# Fitting a minibinder to the helical face of a DUF1330 protein

The surface covered by this binder was a largely helical face of a DUF1330 domain-containing protein from Hyphomicrobiales, where arginines and acidic residues lay alongside a tryptophan and a tyrosine. The binder was a helical minibinder of 88 residues. All structures and binding outcomes described here were predicted by a model, and none was measured in an assay.

Target sequence: MTRYLIQILLPLSDNDGQPFAQTEYARVRDELTGRFGGMTAFTRGPAEGFWKEKADTVRDDIVVFEVMGPDLDPGWWGRYRRTLEERFRQESIVVRAQEIRLL

Starting binder sequence: GEEERRRRLERIAAEAQRLVDEEFLGQLERVARTASEGALFAAALDILSPLLDRLGVSDDEAIEVLRAIAEKLPEYLRRFEEYRRRRQ

Predicted structure:
Amino acid sequence: MTRYLIQILLPLSDNDGQPFAQTEYARVRDELTGRFGGMTAFTRGPAEGFWKEKADTVRDDIVVFEVMGPDLDPGWWGRYRRTLEERFRQESIVVRAQEIRLL
Amino acid sequence: GEEERRRRLERIAAEAQRLVDEEFLGQLERVARTASEGALFAAALDILSPLLDRLGVSDDEAIEVLRAIAEKLPEYLRRFEEYRRRRQ
Repeated sequence: MTRYLIQILLPLSDNDGQPFAQTEYARVRDELTGRFGGMTAFTRGPAEGFWKEKADTVRDDIVVFEVMGPDLDPGWWGRYRRTLEERFRQESIVVRAQEIRLL
Repeated sequence: GEEERRRRLERIAAEAQRLVDEEFLGQLERVARTASEGALFAAALDILSPLLDRLGVSDDEAIEVLRAIAEKLPEYLRRFEEYRRRRQ
């Protein structure tokens, strides 16, 4: 039974403006798929800047992975978040969760 | 001190490696079916989380242990591919 929607916000480029290799995002997708099964991990593509007038807060500097899971397991997520911070050279990576009801 | 902390982490990493090895090789058919480096890393983190919790390993320290595990994942993949080939 799925009860949480978890989003991971990853940068499109490092702090020097160099894009991360696509294999880095593929690794994250594979890890999340391995942990959460076939429930979706998805990325926000390069088209995110479309319709700026309609969305003044559209983020075009991030990739969003989204998974659903039955619990939060703070130990697992704490370690995984730290792993991502190291890989993507960030002091802090946003991982956020929302309780959801499947209809 | 720092030398003792490093030696403790080395011992923990060795134990983590043994646990991952035991679990992966003890369930070869299941693990080999879906093997990729990402899937193996996620499985390793699942396997190791109770150990790391019990030993009080901080998230910063855990990165060092997990990095060592990740460096061995290509070797596991080669073994799993060999296993599948022999069974097919």

At the start, the binder's second helix lay against target E31, R35, W76, R79, Y80 and T83, while its third helix met target G78, R79, R82 and E86. Each design made one or more replacements in the running best binder and was then compared with it.

## 1. Position 63

The first replacement was I to A at position 63, in the third helix, where isoleucine had rested against target R82. Predicted binding with this replacement improved, and the design became the running best.

Alanine still touched target R82. Nearby, binder D59 gained a salt bridge to target R81 and stopped packing against target R79. The smaller side chain may have let the helix settle more comfortably.

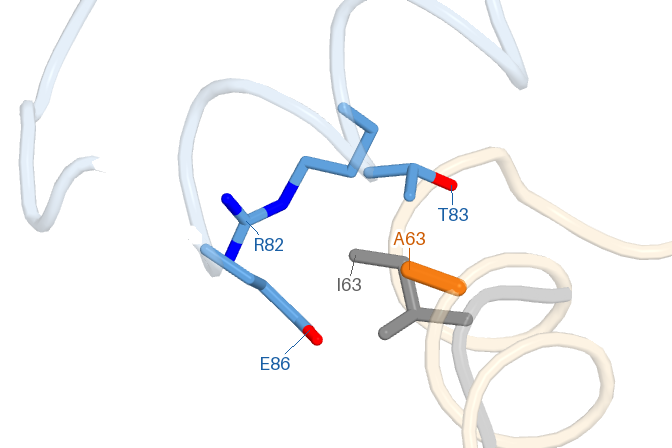
I to A at position 63, with the old side chain in gray, the new one in orange, and target R82, T83 and E86 in blue. Throughout, dashed lines are the polar contacts of just the one model drawn; the description keeps to bonds found in a majority of the models.

## 2. Position 52

Next came L to E at position 52, in the second helix, where leucine had leaned on target R79. All told, the variant was predicted to bind far more weakly, and it was set aside.

Glutamate formed a salt bridge with target R79, but binder D53 lost its own. Among other shifts, binder D46 lost its hydrogen bond to target W76 and approached the like charge of target D73. The new ion pair apparently displaced an existing one while sacrificing nonpolar contact.

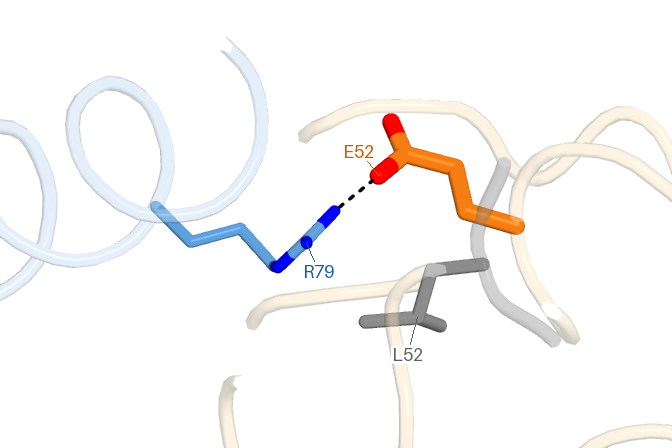
L to E at position 52, beside target R79.

## 3. Positions 59, 63, 66 and 67

This design combined D to L at position 59, A to G at 63, L to I at 66 and R to Q at 67. The aspartate had paired with target R81 and the arginine with target E86. The alanine had touched target R82, and the leucine had grazed target R79 and T83.

Under these replacements, predicted affinity went down sharply, and none was kept. The model could not place the binder reliably. Removing salt bridges and putting flexible glycine into a helix were both plausible causes.

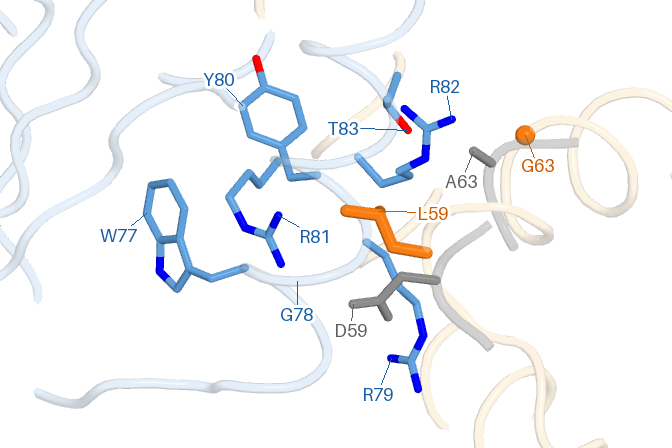
D to L at position 59 and A to G at 63, overlaid on the earlier pose beside target residues W77 to T83.

## 4. Positions 39 and 53

The replacements were A to N at position 39, which had brushed target D30, and D to E at 53, which had formed a salt bridge with target R79. Per the model, the pair probably lowered affinity greatly, so the running best stood.

No dependable arrangement emerged. Glutamate kept the charge but may have been too long, or asparagine may have crowded the edge of the interface.

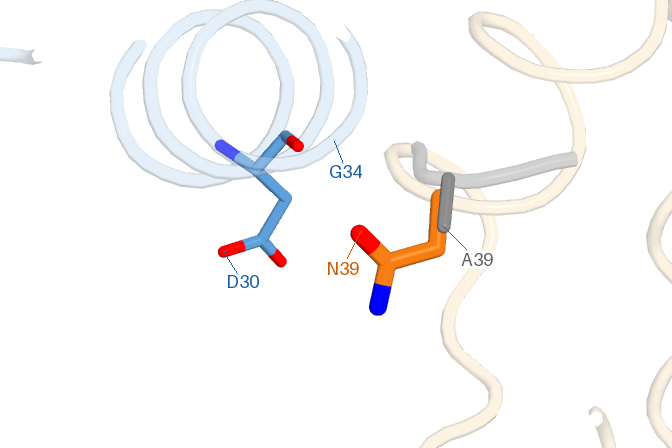
A to N at position 39, near target D30 and G34.

## 5. Position 41

The replacement F to V at position 41 removed a ring that had lain against target E31, Y80 and T83. Predicted binding with valine worsened greatly, and phenylalanine stayed.

The binder's placement became uncertain. A short, branched valine probably could not span the surface that the ring had covered.

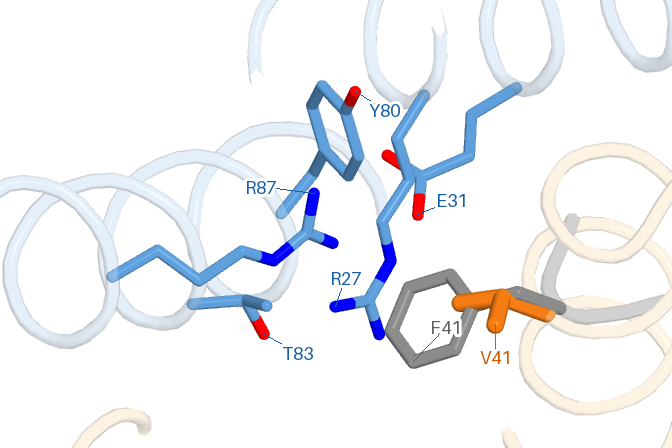
F to V at position 41, among target R27, E31, Y80, T83 and R87.

## 6. Positions 42, 46, 59 and 64

This design joined A to S at position 42, D to L at 46, D to P at 59 and E to D at 64. Binder A42 had touched target E31, and binder E64 had skimmed target E86. Binder D46 had bonded to target R35 and W76, and binder D59 to target R81.

All told, the variant bound much more weakly in the prediction and was discarded. It had no well-defined position on the target. Losing both aspartates' salt bridges was a likely cost, although no replacement was isolated.

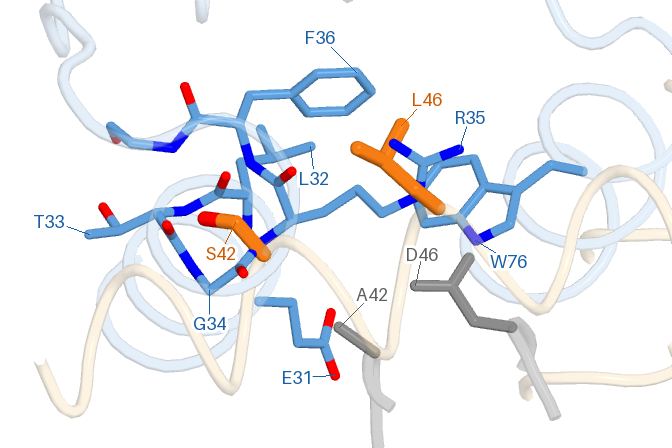
D to L at position 46 and A to S at 42, overlaid on the earlier pose near target E31, R35 and W76.

## 7. Positions 38, 41, 55 and 59

The replacements were G to T at position 38, F to Y at 41, L to A at 55 and D to E at 59. The glycine had lightly touched target R27, D30 and E31, and the ring had covered target E31, Y80 and T83. The leucine had no regular partner on the target, while the aspartate had paired with target R81.

Under this combination, computed affinity went down steeply, and the design was dropped. Its contacts could not be assigned with confidence. Even conservative replacements add atoms, and a close fit may have left no room for them.

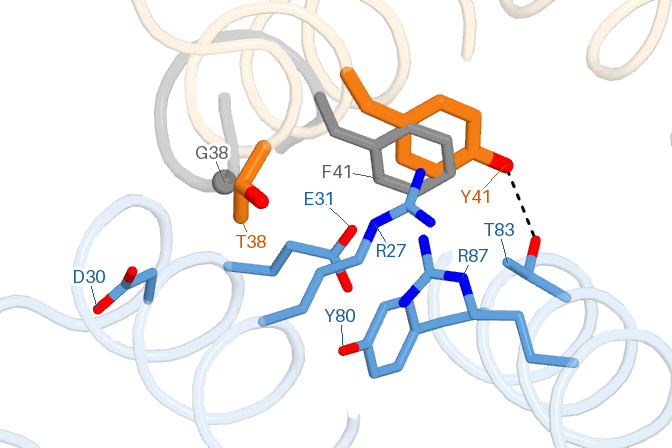
F to Y at position 41 and G to T at 38, near target R27, D30, E31, Y80 and T83.

## 8. Positions 52 and 77

This design paired L to F at position 52, which had rested on target R79, with L to R at 77, which had no lasting target contact. Per the model, the pair probably boosted affinity, and both replacements entered the running best.

Binder F52 lay against target R79, while binder R77 stayed off the interface. An aromatic ring offers arginine a broad face without competing for its charge, which could explain the contrast with glutamate. A contribution from position 77 could not be excluded.

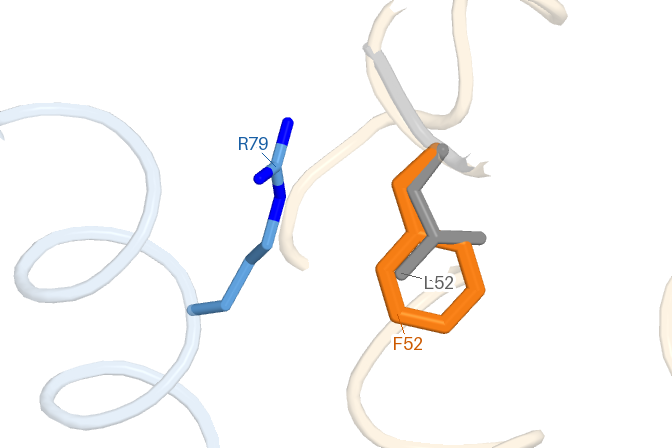
L to F at position 52, beside target R79.

## 9. Positions 22, 23, 36 and 42

Here E to R at position 22 and E to F at 23 accompanied S to E at 36 and A to L at 42. Neither glutamate had consistently touched the target. The serine had brushed target D30, and the alanine had sat against target E31 and R35.

Modelled binding with these replacements worsened greatly, and they were not retained. No reliable complex formed in the model. Leucine may have been too bulky, and the new glutamate may have repelled target D30.

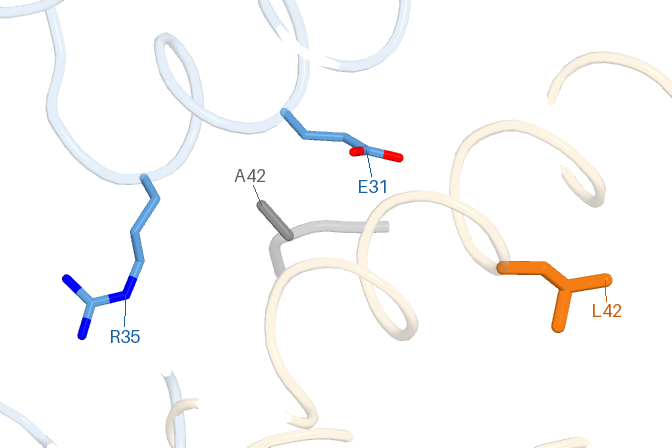
A to L at position 42, overlaid on the earlier pose beside target E31 and R35.

## 10. Positions 24 to 27

The first helix received F to L at position 24, L to F at 25, G to P at 26 and Q to Y at 27. None of the old residues had persistent target contacts. All told, this variant was predicted to bind more strongly, and it became the running best.

The new residues also stayed off the interface, but binder S36 and the backbone of binder G38 gained hydrogen bonds to target D30. Reshaping the first helix may have repositioned the following loop, though no single replacement could be credited.

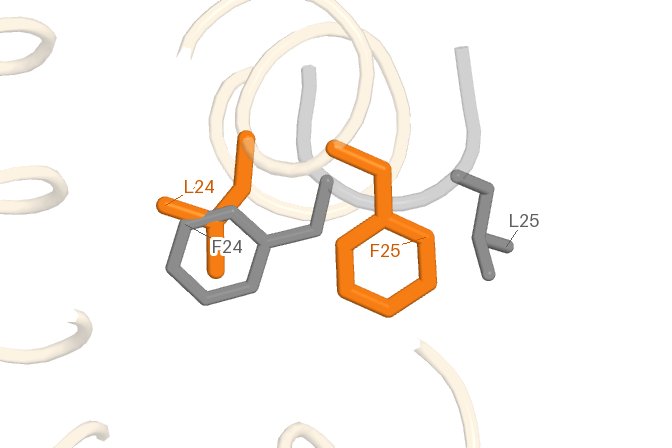
F to L at position 24 and L to F at 25, with no target residue close enough to draw.

## 11. Positions 52, 53, 59 and 75

This design made F to L at position 52, D to E at both 53 and 59, and E to I at 75. Binder F52 and D53 had engaged target R79, and binder D59 had met target G78, R79, R81 and R82. Binder E75 had no regular target contact.

Under these replacements, expected affinity went down sharply, leaving the running best unchanged. The model found no trustworthy placement. Each longer acid had already appeared in a design predicted to be weaker, hinting that reach mattered, but the ring at 52 was also lost.

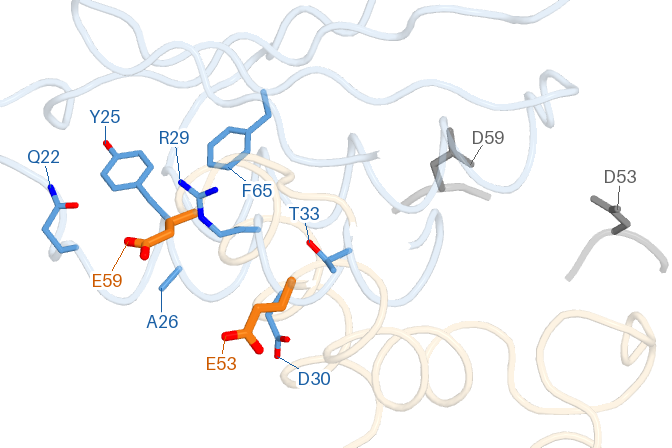
D to E at positions 59 and 53, overlaid on the earlier pose, with target Q22, Y25, R29, D30 and F65 among the residues drawn.

## 12. Positions 33, 38, 66 and 67

The replacements were R to Q at position 33, G to K at 38, L to D at 66 and R to N at 67. Binder R33 had lain against the like-charged target R35, and the glycine backbone had bonded to target D30. The leucine had grazed target R79 and T83, and binder R67 had paired with target E86.

Per the model, this set probably lowered affinity a great deal, and it was rejected. The binding geometry was unresolved. Crowding at 38, a charge at the formerly nonpolar 66, or the missing salt bridge could each have contributed.

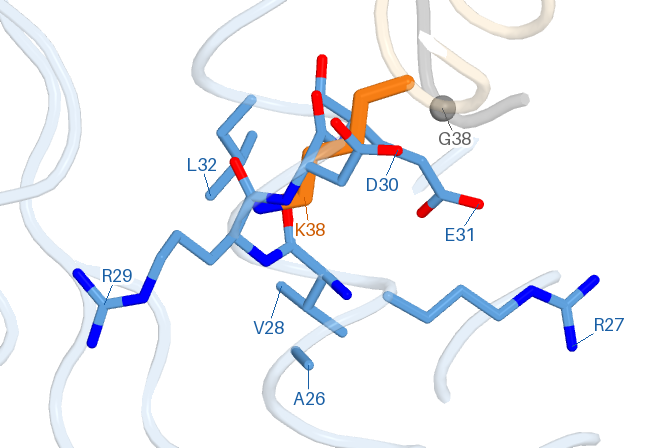
G to K at position 38, overlaid on the earlier pose beside target residues A26 to L32.

## 13. Positions 33 and 46

This design combined R to P at position 33 with D to A at 46. Both old residues had touched target R35, and the aspartate had formed a salt bridge with it and a hydrogen bond with target W76. Predicted binding with the pair worsened greatly, and neither was kept.

The binder had no clear docking position. Alanine could supply neither polar bond, which was a likely cause, although proline may also have distorted the loop.

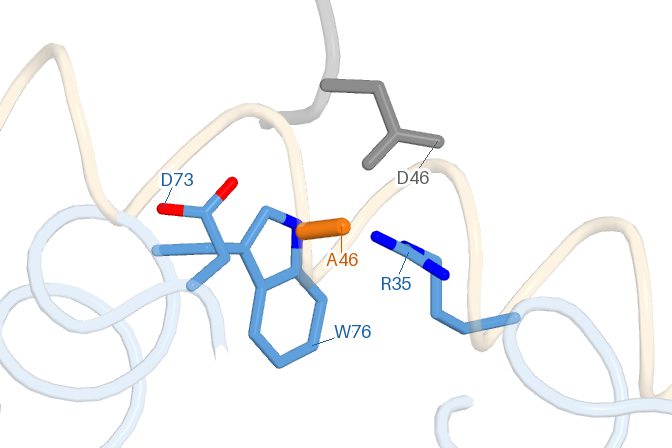
D to A at position 46, overlaid on the earlier pose near target R35, D73 and W76.

## 14. Position 45

The replacement L to W at position 45 altered a residue nestled among target W76, R79 and Y80. All told, the tryptophan variant was computed to bind far more weakly, so leucine remained.

The model could not seat this binder with confidence. The site probably accommodated leucine but was too tight for an indole ring.

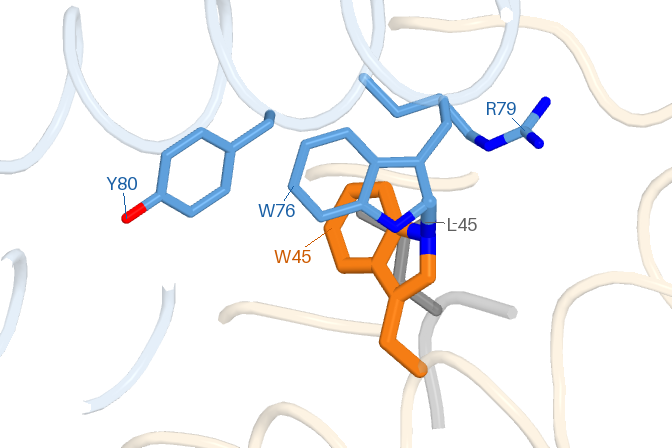
L to W at position 45, among target W76, R79 and Y80.

## 15. Position 49

Next was S to E at position 49, where serine had made hydrogen bonds with target R79, including through backbone atoms. Under this replacement, predicted affinity went down, and serine was retained.

Glutamate formed a salt bridge with target R79 and pressed against target G75, W76 and R79. Binder L66 gained packing against target T83, but binder D59 lost its hold on target G78 and R81. Making room for the longer side chain may have displaced the third helix.

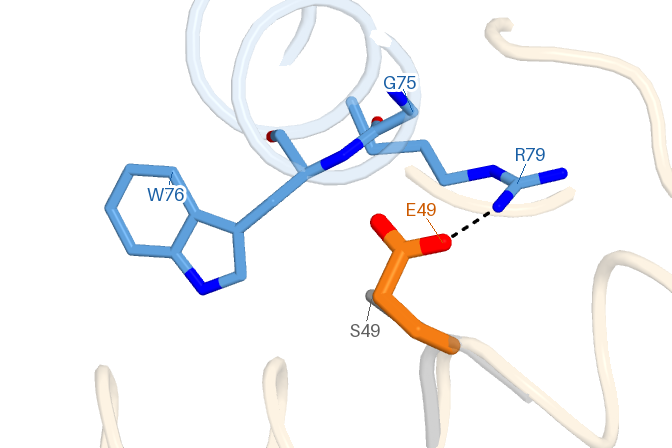
S to E at position 49, near target G75, W76 and R79.

## 16. Position 53

The replacement D to Y at position 53 changed the salt-bridge partner of target R79. Per the model, tyrosine probably lowered affinity severely, and it was not carried forward.

No convincing placement remained. Although a ring had suited neighboring position 52, this position seemed to need a compact, negatively charged side chain.

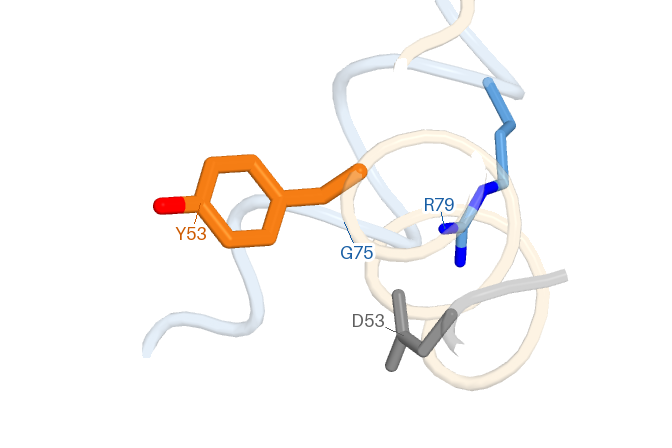
D to Y at position 53, overlaid on the earlier pose beside target G75 and R79.

## 17. Positions 52, 62, 66 and 67

This design made F to Y at position 52, A to K at 62, L to M at 66 and R to M at 67. The ring and the alanine had packed against target R79, the leucine had skimmed target R79 and T83, and the arginine had paired with target E86.

Computed binding with these replacements worsened greatly, and the running best stood. The complex was too uncertain to interpret. Lysine may have repelled target R79, and methionine could not have preserved the salt bridge.

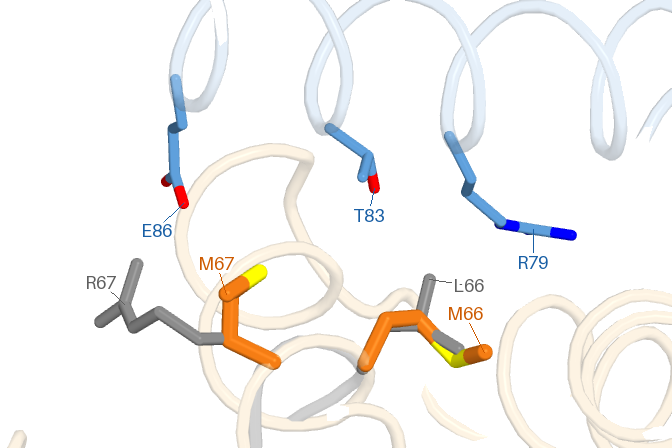
R to M at position 67 and L to M at 66, overlaid on the earlier pose near target R79, T83 and E86.

## 18. Positions 26, 34, 55 and 63

The replacements were P to G at position 26, T to S at 34, L to A at 55 and A to I at 63. Of the old residues, only binder A63 had a consistent partner, target R82. All told, the variant was predicted to bind far more weakly and was set aside.

The binder shifted, leaving its I63 just brushing target R44. Its hydrogen bonds to target D30 vanished, as did the backbone bond between binder S49 and target R79. This agreed with the earlier preference for alanine at 63, though the other replacements may have shared responsibility.

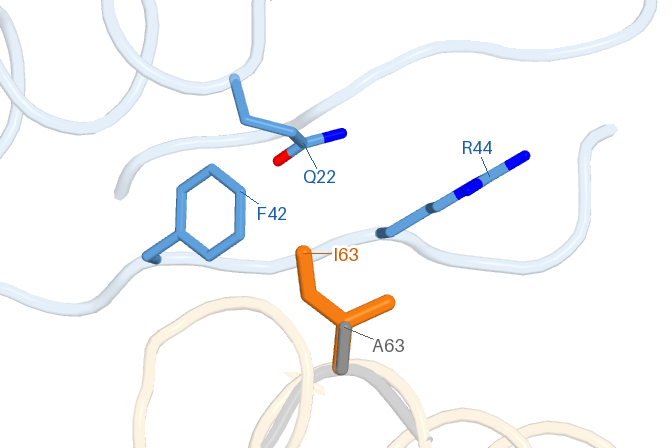
A to I at position 63, with the old binder overlaid on the new pose near target Q22, F42 and R44.

## What the target wanted from a binder

The best overall was design 10, which also carried the replacements from designs 1 and 8. It was predicted to bind far better than the start, with a confidently modelled interface.

Final binder sequence: GEEERRRRLERIAAEAQRLVDEELFPYLERVARTASEGALFAAALDILSPLFDRLGVSDDEAAEVLRAIAEKLPEYRRRFEEYRRRRQ

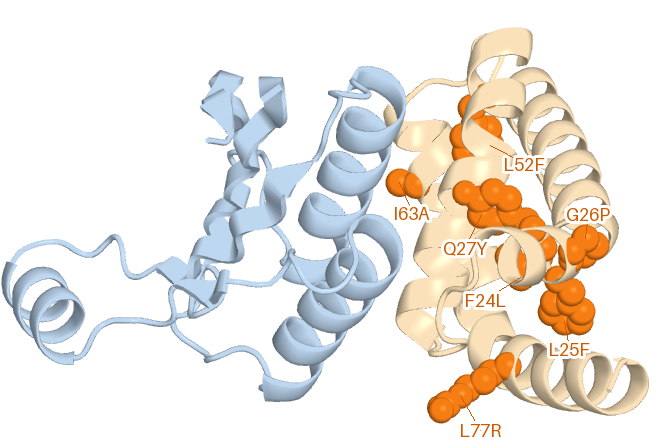
The final complex, with the target in pale blue, the binder in pale orange, and side chains differing from the start as orange spheres.

The predictions favored a binder that surrounded target R79 with complementary side chains: a small hydrogen-bonding serine at 49, a nonpolar phenylalanine at 52, an aspartate at 53 and an alanine at 62. Beside these, binder F41 covered target E31 and Y80, and binder L45 fitted against target W76 and Y80. At position 63, alanine was preferred to isoleucine against target R82.

The favored design also kept salt bridges from binder D46, D59, D60 and R67 to target R35, R81, R82 and E86, respectively, and hydrogen bonds from the small binder residues S36 and G38 to target D30. None of these positions was varied alone, so their individual importance remained an inference.

The predictions disfavored valine in place of the ring at 41, tryptophan's bulk at 45, tyrosine in place of the acid at 53, and extra glutamates at 49 or 52. Each of those glutamates made a new salt bridge while an existing one broke, so on this arginine-rich surface the model favored well-placed charges and closely fitting side chains over simply adding more acid.